User: The target is a DUF7832 domain-containing protein from Gammaproteobacteria.

Target sequence: MNSYASIILGGSDRNVEFLGAYIAWLINARMFVEAIERISGEAITRVRMQSATGADFLATELHGELEASHLTENGRDFTEHYFLSGFYKQDFLKVEFTGENEWLRYAELAPLISAAYRDYQASKKPSLGKKLAKVLKFPGKR

Starting nanobody, numbered sequentially along the chain: QVQLQESGGGLVQPGGSLRLSCAASGTISKSAILGWYRQAPGKERELVASINGNGRTNYAESVEGRFTISRDNVKNTLYLQMNSLKPEDTAMYYCRDYSKGSWGQGTQVTVSS

Co-folded model of the target and the binder:
């Protein structure tokens, strides 16, 4: 899996504000692997308390690149579904941000990300699909 | 298991139009996100357009205003209308069902005079 940072803004350009807001949501949703939660625990706490931004976390703890290996399996899959599909960019751009306080933007943005996450969870619900997968032996890896 | 089959590709002159179709062999979840990707020789696969279950769409900047994605949940079919085609649009085009991670085999679009 490639770094997600380069995909967000068309090719090689990066927008740390755009990626940073998503990272703040990932931290609050506990989508980072346990090794990062342990090693970067103080930085994670600062983001959860809003004393540092996701962009700060990206710069100091992830060295400027969000990578698939940073995330839990669920975090990677949601990022593929929502971020790489382009809908996160749309939701980010819907939120008018005219102030200096990034957390005001986050307050409007985070509900949109969380709604997308609920839609993602619904799309993975295994009612009829799970029955078909069992009959057809469709294992995410088989 | 859903199988995806793309069709509608071909050779077209610059400025021309094509309509791609992607047929699914099974029922697509109404809430699933579907998308079109393309891959030119020697380049990475890139997102072209996506559509969610509510009809909301997203487009790459390079195709916005020229391409239109749509879906027909009754026929389990995804479409890509491509207008004002340019040589830079030459690529193999793939459809994807994000809820299952499925890809099709691709259909070639070639824009050349």
């Amino acid at each position: 899996m490639n770094s997600y940072a380069s995909i967000i803004l068309g090719g090689s350009d990066r927008n740390v504000e755009f990626l940073g807001a998503y990272i703040a949501w990932l931290i609050n949703a506990r989508m980072f692997v346990e090794a990062i939660e342990r090693i970067s625990g103080e930085a994670i706490t600062r983001v959860r308390m809003q004393s540092a931004t996701g962009a700060d976390f990206l710069a100091t703890e992830l060295h400027g690149e969000l990578e698939a290996s940073h995330l839990t399996e669920n975090g990677r899959d949601f990022t593929e579904h929502y971020f790489l599909s382009g809908f996160y960019k749309q939701d980010f751009l819907k939120v008018e941000f005219t102030g200096e306080n990034e957390w005001l933007r986050y307050a409007e943005l985070a509900p949109l990300i969380s709604a997308a996450y609920r839609d993602y969870q619904a799309s993975k619900k295994p009612s009829l699909g799970k029955k078909l997968a069992k009959v057809l032996k469709f294992p995410g890896k088989r | 298991q859903v199988q995806l089959q793309e069709s509608g590709g071909g050779l077209v002159q610059p400025g021309g139009s094509l309509r791609l179709s992607c047929a699914a062999s099974g029922t697509i979840s109404k809430s699933a996100i579907l998308g079109w990707y393309r891959q030119a020789p020697g380049k990475e696969r890139e997102l072209v357009a996506s559509i969610n279950g509510n009809g909301r769409t997203n487009y790459a900047e390079s195709v916005e205003g020229r391409f239109t994605i749509s879906r027909d949940n009754v026929k389990n079919t995804l479409y890509l209308q491509m207008n004002s085609l340019k040589p830079e649009d030459t690529a193999m085009y793939y459809c994807r069902d994000y809820s299952k991670g499925s890809w099709g085999q691709g259909t070639q679009v070639t824009v050349s005079s």

Reply: All structures and effects on binding here are computed predictions, not measurements.

User: What do the binder mutations I33V and S99D do in the first trial?

Reply: They are expected to enhance affinity greatly, and the result becomes the working design. Ser99 offers only a backbone hydrogen bond to target Lys124, whereas the negative Asp99 forms a salt bridge with that lysine and hydrogen-bonds to target His81. Ile33 touches target His81 and Phe87, and the smaller valine keeps the histidine. Binder Ser31 also gains a bond to the backbone of target Ser123. The new charge pairing plausibly helps, but neither mutation is tested alone.

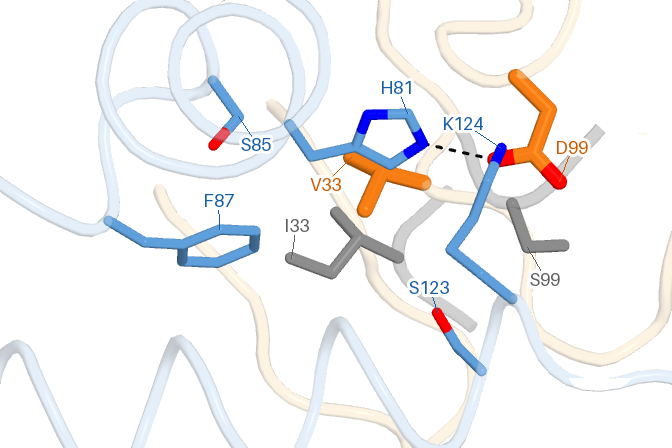
I33V and S99D near target His81, Phe87 and Lys124, with old side chains gray, new ones orange and target residues blue. These views use one predicted model apiece and draw its polar contacts as dashes; the text follows the consensus of the predictions, so the two can differ.

User: What about Y98F with K100R?

Reply: This pair is expected to enhance affinity and joins the working design. Without its hydroxyl, the ring at 98 still rests against target Glu80 and Ser85 but leaves Leu84. Neither lysine nor arginine at 100 holds a lasting contact. Binder Arg56 gains packing against target Gln90, and binder Ser31 now bonds to target Ser123 without using that residue's backbone. These small changes do not clearly explain the gain.

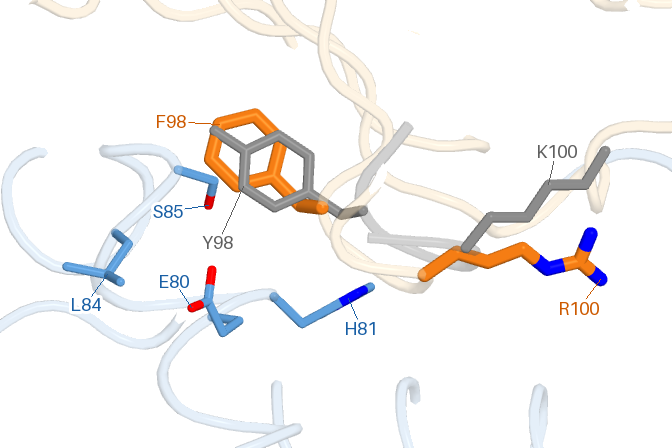
Y98F and K100R, with target Glu80, Leu84 and Ser85.

User: And V33E with R96L?

Reply: A large reduction in affinity is expected. Leucine cannot keep Arg96's salt bridge to target Glu80. Val33 touches both target His81 and Phe87 in the working design, while glutamate keeps only Phe87, and the binder shifts. Both the broken charge pair and a new charge beside an aromatic ring may be costly.

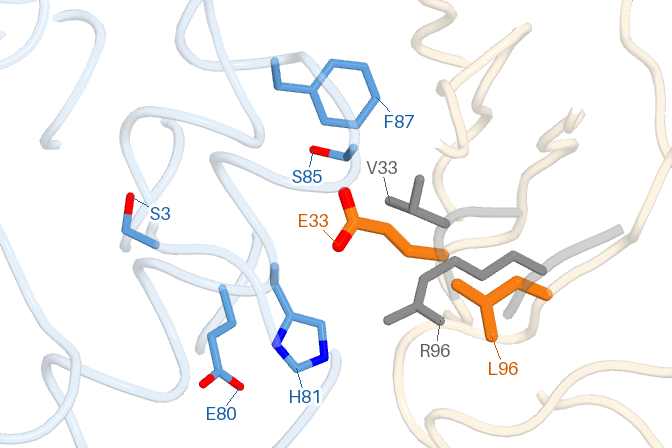
V33E and R96L, with target Glu80, His81 and Phe87.

User: How do S31Y and R96E fare?

Reply: They are expected to reduce affinity sharply. The salt bridge to target Glu80 disappears again, and Glu96, which that residue would tend to repel, finds no stable partner. Tyr31 leans on target Ser123 in place of serine's hydrogen bond, and the binder moves.

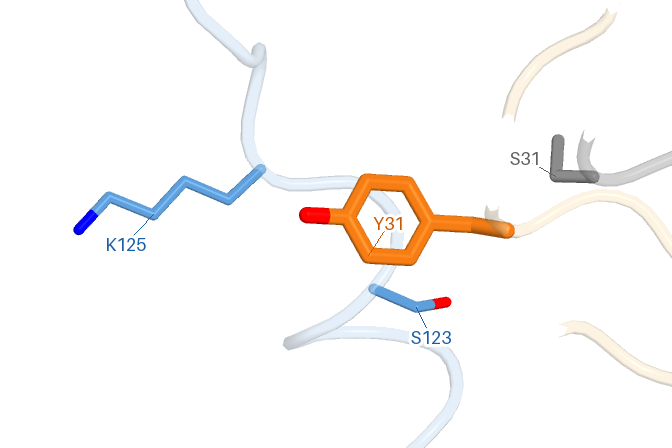
S31Y beside target Ser123 and Lys125.

User: And S50P with F98I?

Reply: This pair is expected to reduce affinity greatly. Proline touches target Ser85 and Phe87 but lacks the hydroxyl that lets Ser50 bond to the Ser85 backbone. Ile98 keeps Phe98's contact with target Glu80 and loses Ser85, so both mutations loosen the hold on the same residue. The binder shifts, making new contacts at target Ala122 and Ser123 that apparently cannot compensate.

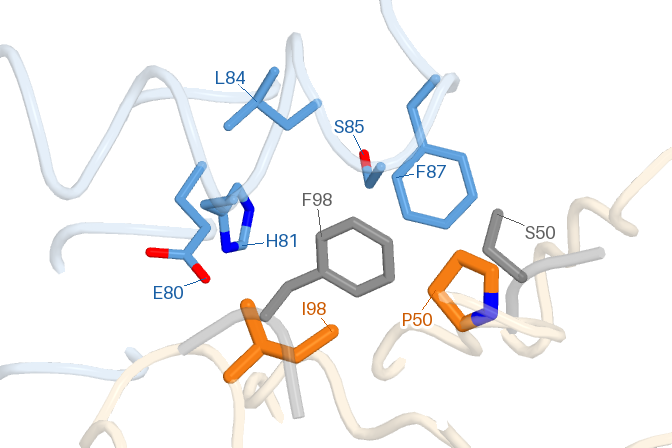
S50P and F98I, with target Glu80, Ser85 and Phe87.

User: What happens with I51R and G53L?

Reply: Affinity is expected to fall. Position 51 only grazes target Phe87 as either residue. Leu53 reaches target Ser123, which glycine does not, while binder Ser31 loses its bond there. The leucine may crowd that polar contact, though the arginine could also contribute.

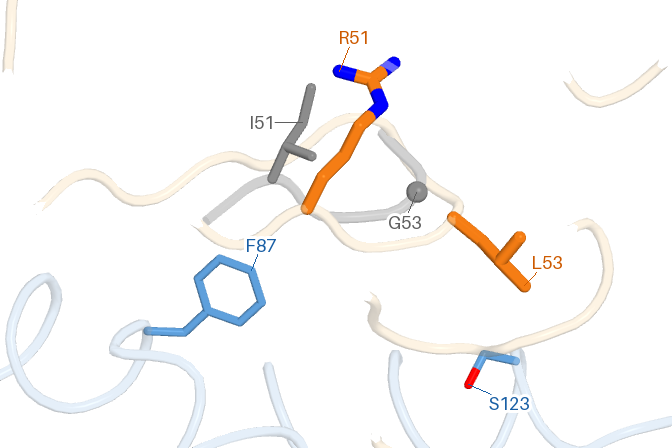
I51R and G53L, with target Phe87 and Ser123.

User: What do N54Q and F98L do?

Reply: They are expected to reduce affinity. Position 54 has no lasting contact either way. Leu98 keeps target Ser85 but trades Glu80 for Leu84, and the binder settles differently, bringing its framework residues Glu46 and Leu47 against target Ile8. A flat ring at 98 may hold the original placement better.

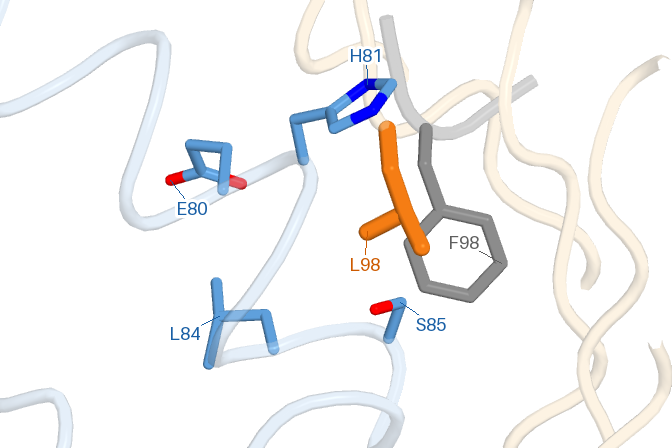
F98L, with target Glu80, Leu84 and Ser85.

User: How about G53N with D99V?

Reply: Predicted affinity drops steeply. Asp99 packs against target His81 and hydrogen-bonds to it, whereas the nonpolar valine merely brushes target Glu80. Asn53, like glycine, has no steady partner. Losing the histidine contact is a plausible cause, although replacing glycine could also strain the loop.

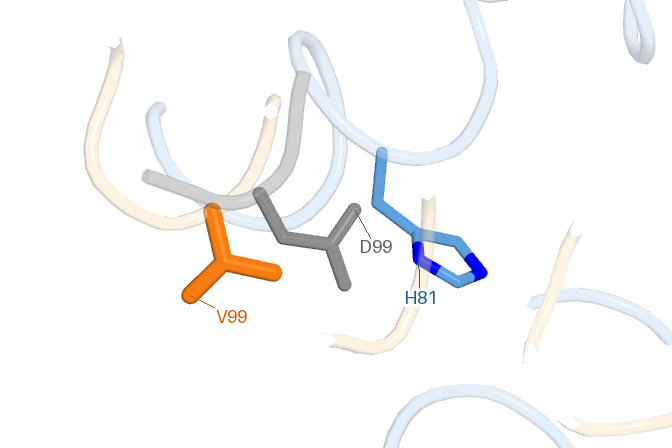
D99V beside target His81.

User: And R56Y with F98P?

Reply: These are expected to reduce affinity greatly. Arg56 lies against target Phe87, hydrogen-bonds to Gln90 and pairs with Asp91, while tyrosine only skims Phe87. Pro98 loses target Ser85, and the binder repositions. Tyrosine seems unable to replace arginine's combination of reach and charge, though the proline may share the blame.

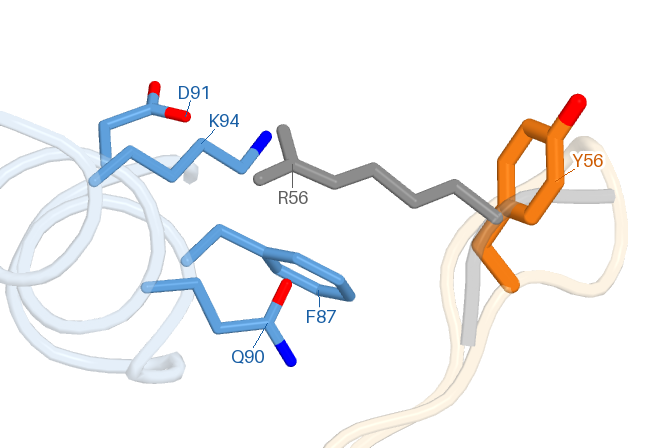
R56Y, with target Phe87, Gln90 and Asp91.

User: What comes of S31T and G101P?

Reply: A reduction in affinity is expected. Thr31 still engages target Ser123, now through packing and a bond to its backbone, and position 101 has no stable contact either way. The contacts explain little, but the binder shifts, perhaps because proline restricts a flexible backbone.

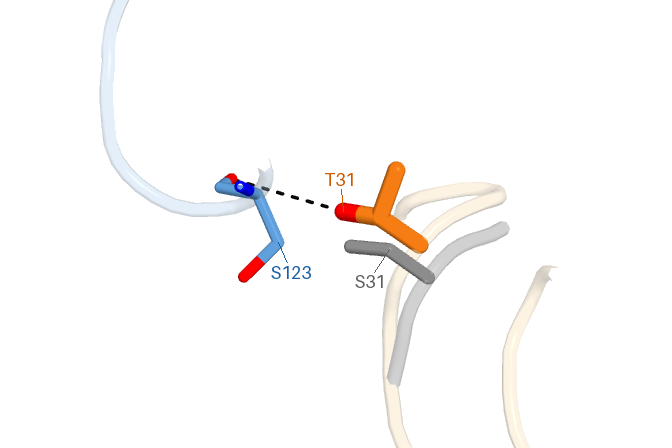
S31T beside target Ser123.

User: What about G53R with R96L?

Reply: This is expected to reduce affinity. Unlike glycine, Arg53 forms a salt bridge with target Asp119 and touches Ser123, but Leu96 gives up the bridge to target Glu80. The setback is milder than with V33E and R96L, which could reflect compensation by Arg53 or the retention of Val33.

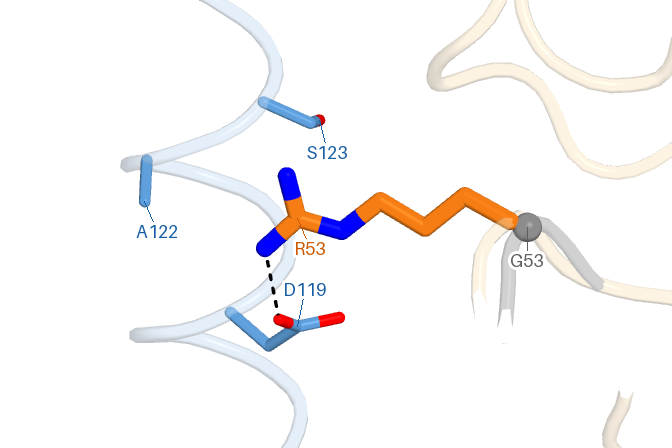
G53R, with target Asp119 and Ser123.

User: How do F98Y and D99S turn out?

Reply: Expected affinity is much reduced. Ser99 still hydrogen-bonds to target His81 but lacks aspartate's packing and charge. Tyr98 exchanges target Glu80 for Leu84 as the binder shifts. Both mutations restore starting residues, suggesting that binder Val33 and Arg100 alone do not sustain the earlier gains.

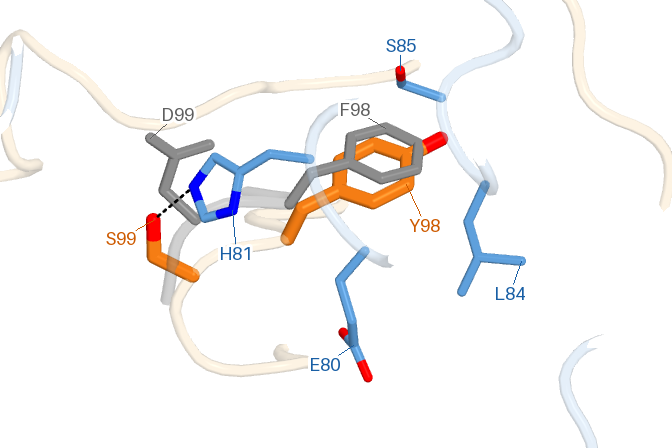
F98Y and D99S, with target Glu80, His81 and Leu84.

User: And K30M with N58R?

Reply: They are expected to reduce affinity substantially. Neither residue at 30 engages the target steadily. Arg58 still lies against target Gly86 and Phe87 but loses asparagine's bond to the Ser85 backbone, which probably calls for a short, well-placed amide.

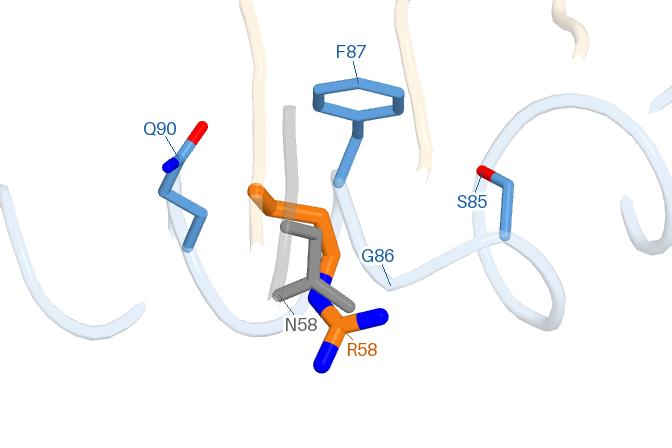
N58R, with target Ser85, Gly86 and Phe87.

User: What do V33I and F98Y do together?

Reply: The prediction is a large reduction in affinity. Ile33 keeps target Phe87 but loses His81, while Tyr98 retains phenylalanine's partners. Binder Ser31 loses its bond to target Ser123. The fit may be sensitive to added bulk, though these contacts hardly explain so large an effect.

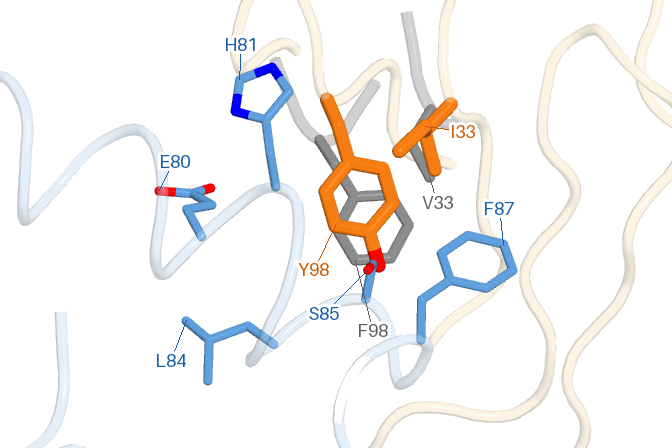
V33I and F98Y, with target Glu80, His81, Ser85 and Phe87.

User: How about S31P with N54H?

Reply: Affinity is expected to stay about the same, and the working design is unchanged. Pro31 replaces the hydrogen bond to target Ser123 with packing against Ala122 and Ser123. His54 bonds to target Asp119, where asparagine has no partner. The Ser31 bond therefore looks replaceable.

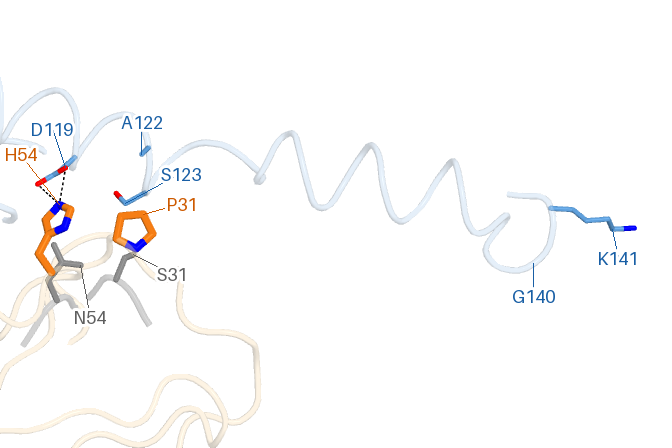
S31P and N54H, with target Asp119, Ala122 and Ser123.

User: And S31Y with N58S?

Reply: This pair is expected to reduce affinity. Tyr31 again swaps a hydrogen bond for packing at target Ser123. Ser58 keeps target Phe87 but bonds to the backbone of Gly86 instead of Ser85, possibly a poorer anchor.

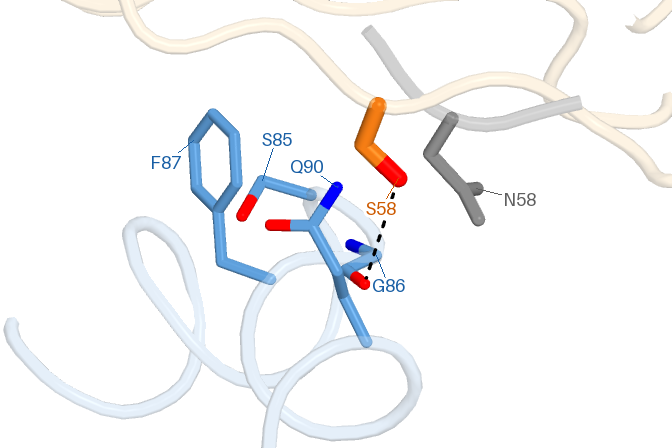
N58S, with target Ser85, Gly86 and Phe87.

User: What happens with S50G and G53A?

Reply: Reduced affinity is expected. Gly50 loses serine's bond to the target Ser85 backbone and scarcely meets Phe87, while Ala53 adds no lasting contact. The binder shifts, consistent with Ser50 helping to seat it.

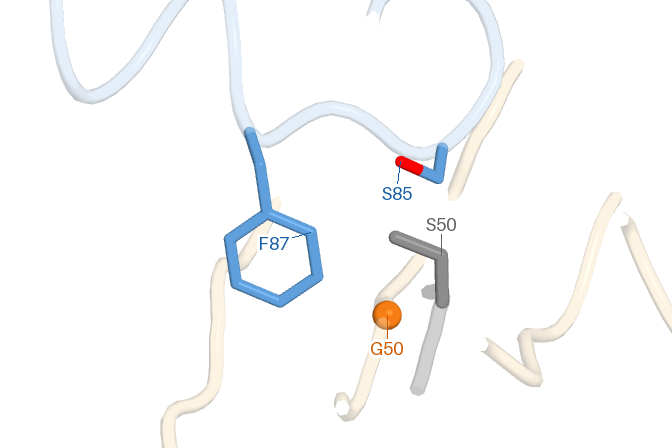
S50G, with target Ser85 and Phe87.

User: Which design is best overall?

Reply: The working design from the second trial, carrying I33V, Y98F, S99D and K100R. Its interface is confidently modelled, and its expected affinity is far above that of the start.

Final sequence: QVQLQESGGGLVQPGGSLRLSCAASGTISKSAVLGWYRQAPGKERELVASINGNGRTNYAESVEGRFTISRDNVKNTLYLQMNSLKPEDTAMYYCRDFDRGSWGQGTQVTVSS

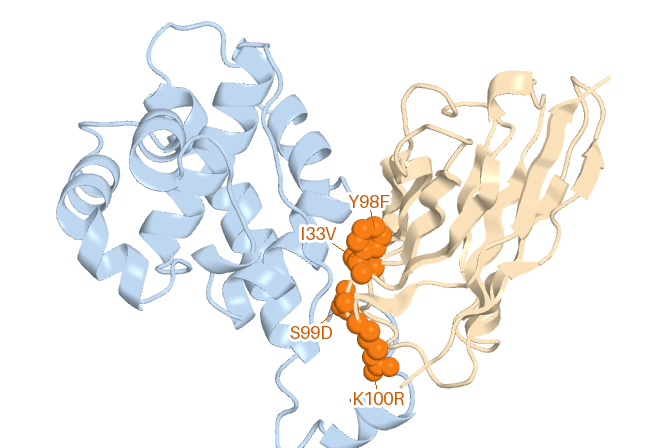
The final complex, with the target pale blue, the binder pale orange and the mutated side chains as orange spheres.

User: What does this target want from a binder?

Reply: The predictions favor a close fit along target Glu80 to Asp91, though paired mutations leave individual roles inferred. On the binder, they favor positive Arg96 and Arg56 opposite target Glu80 and Asp91 respectively, and negative Asp99 at target His81. The short polar Ser50 and Asn58 suit the target's Ser85 backbone. Compact Val33 fits against target His81 and Phe87, and aromatic Phe98 against target Glu80 and Ser85.

Binder positions 31 and 54 tolerate at least one pair of substitutions. The predictions disfavor removing the charges at 56, 96 and 99, breaking the bonds to target Ser85 or replacing Phe98, even when new contacts form at the edge of the site.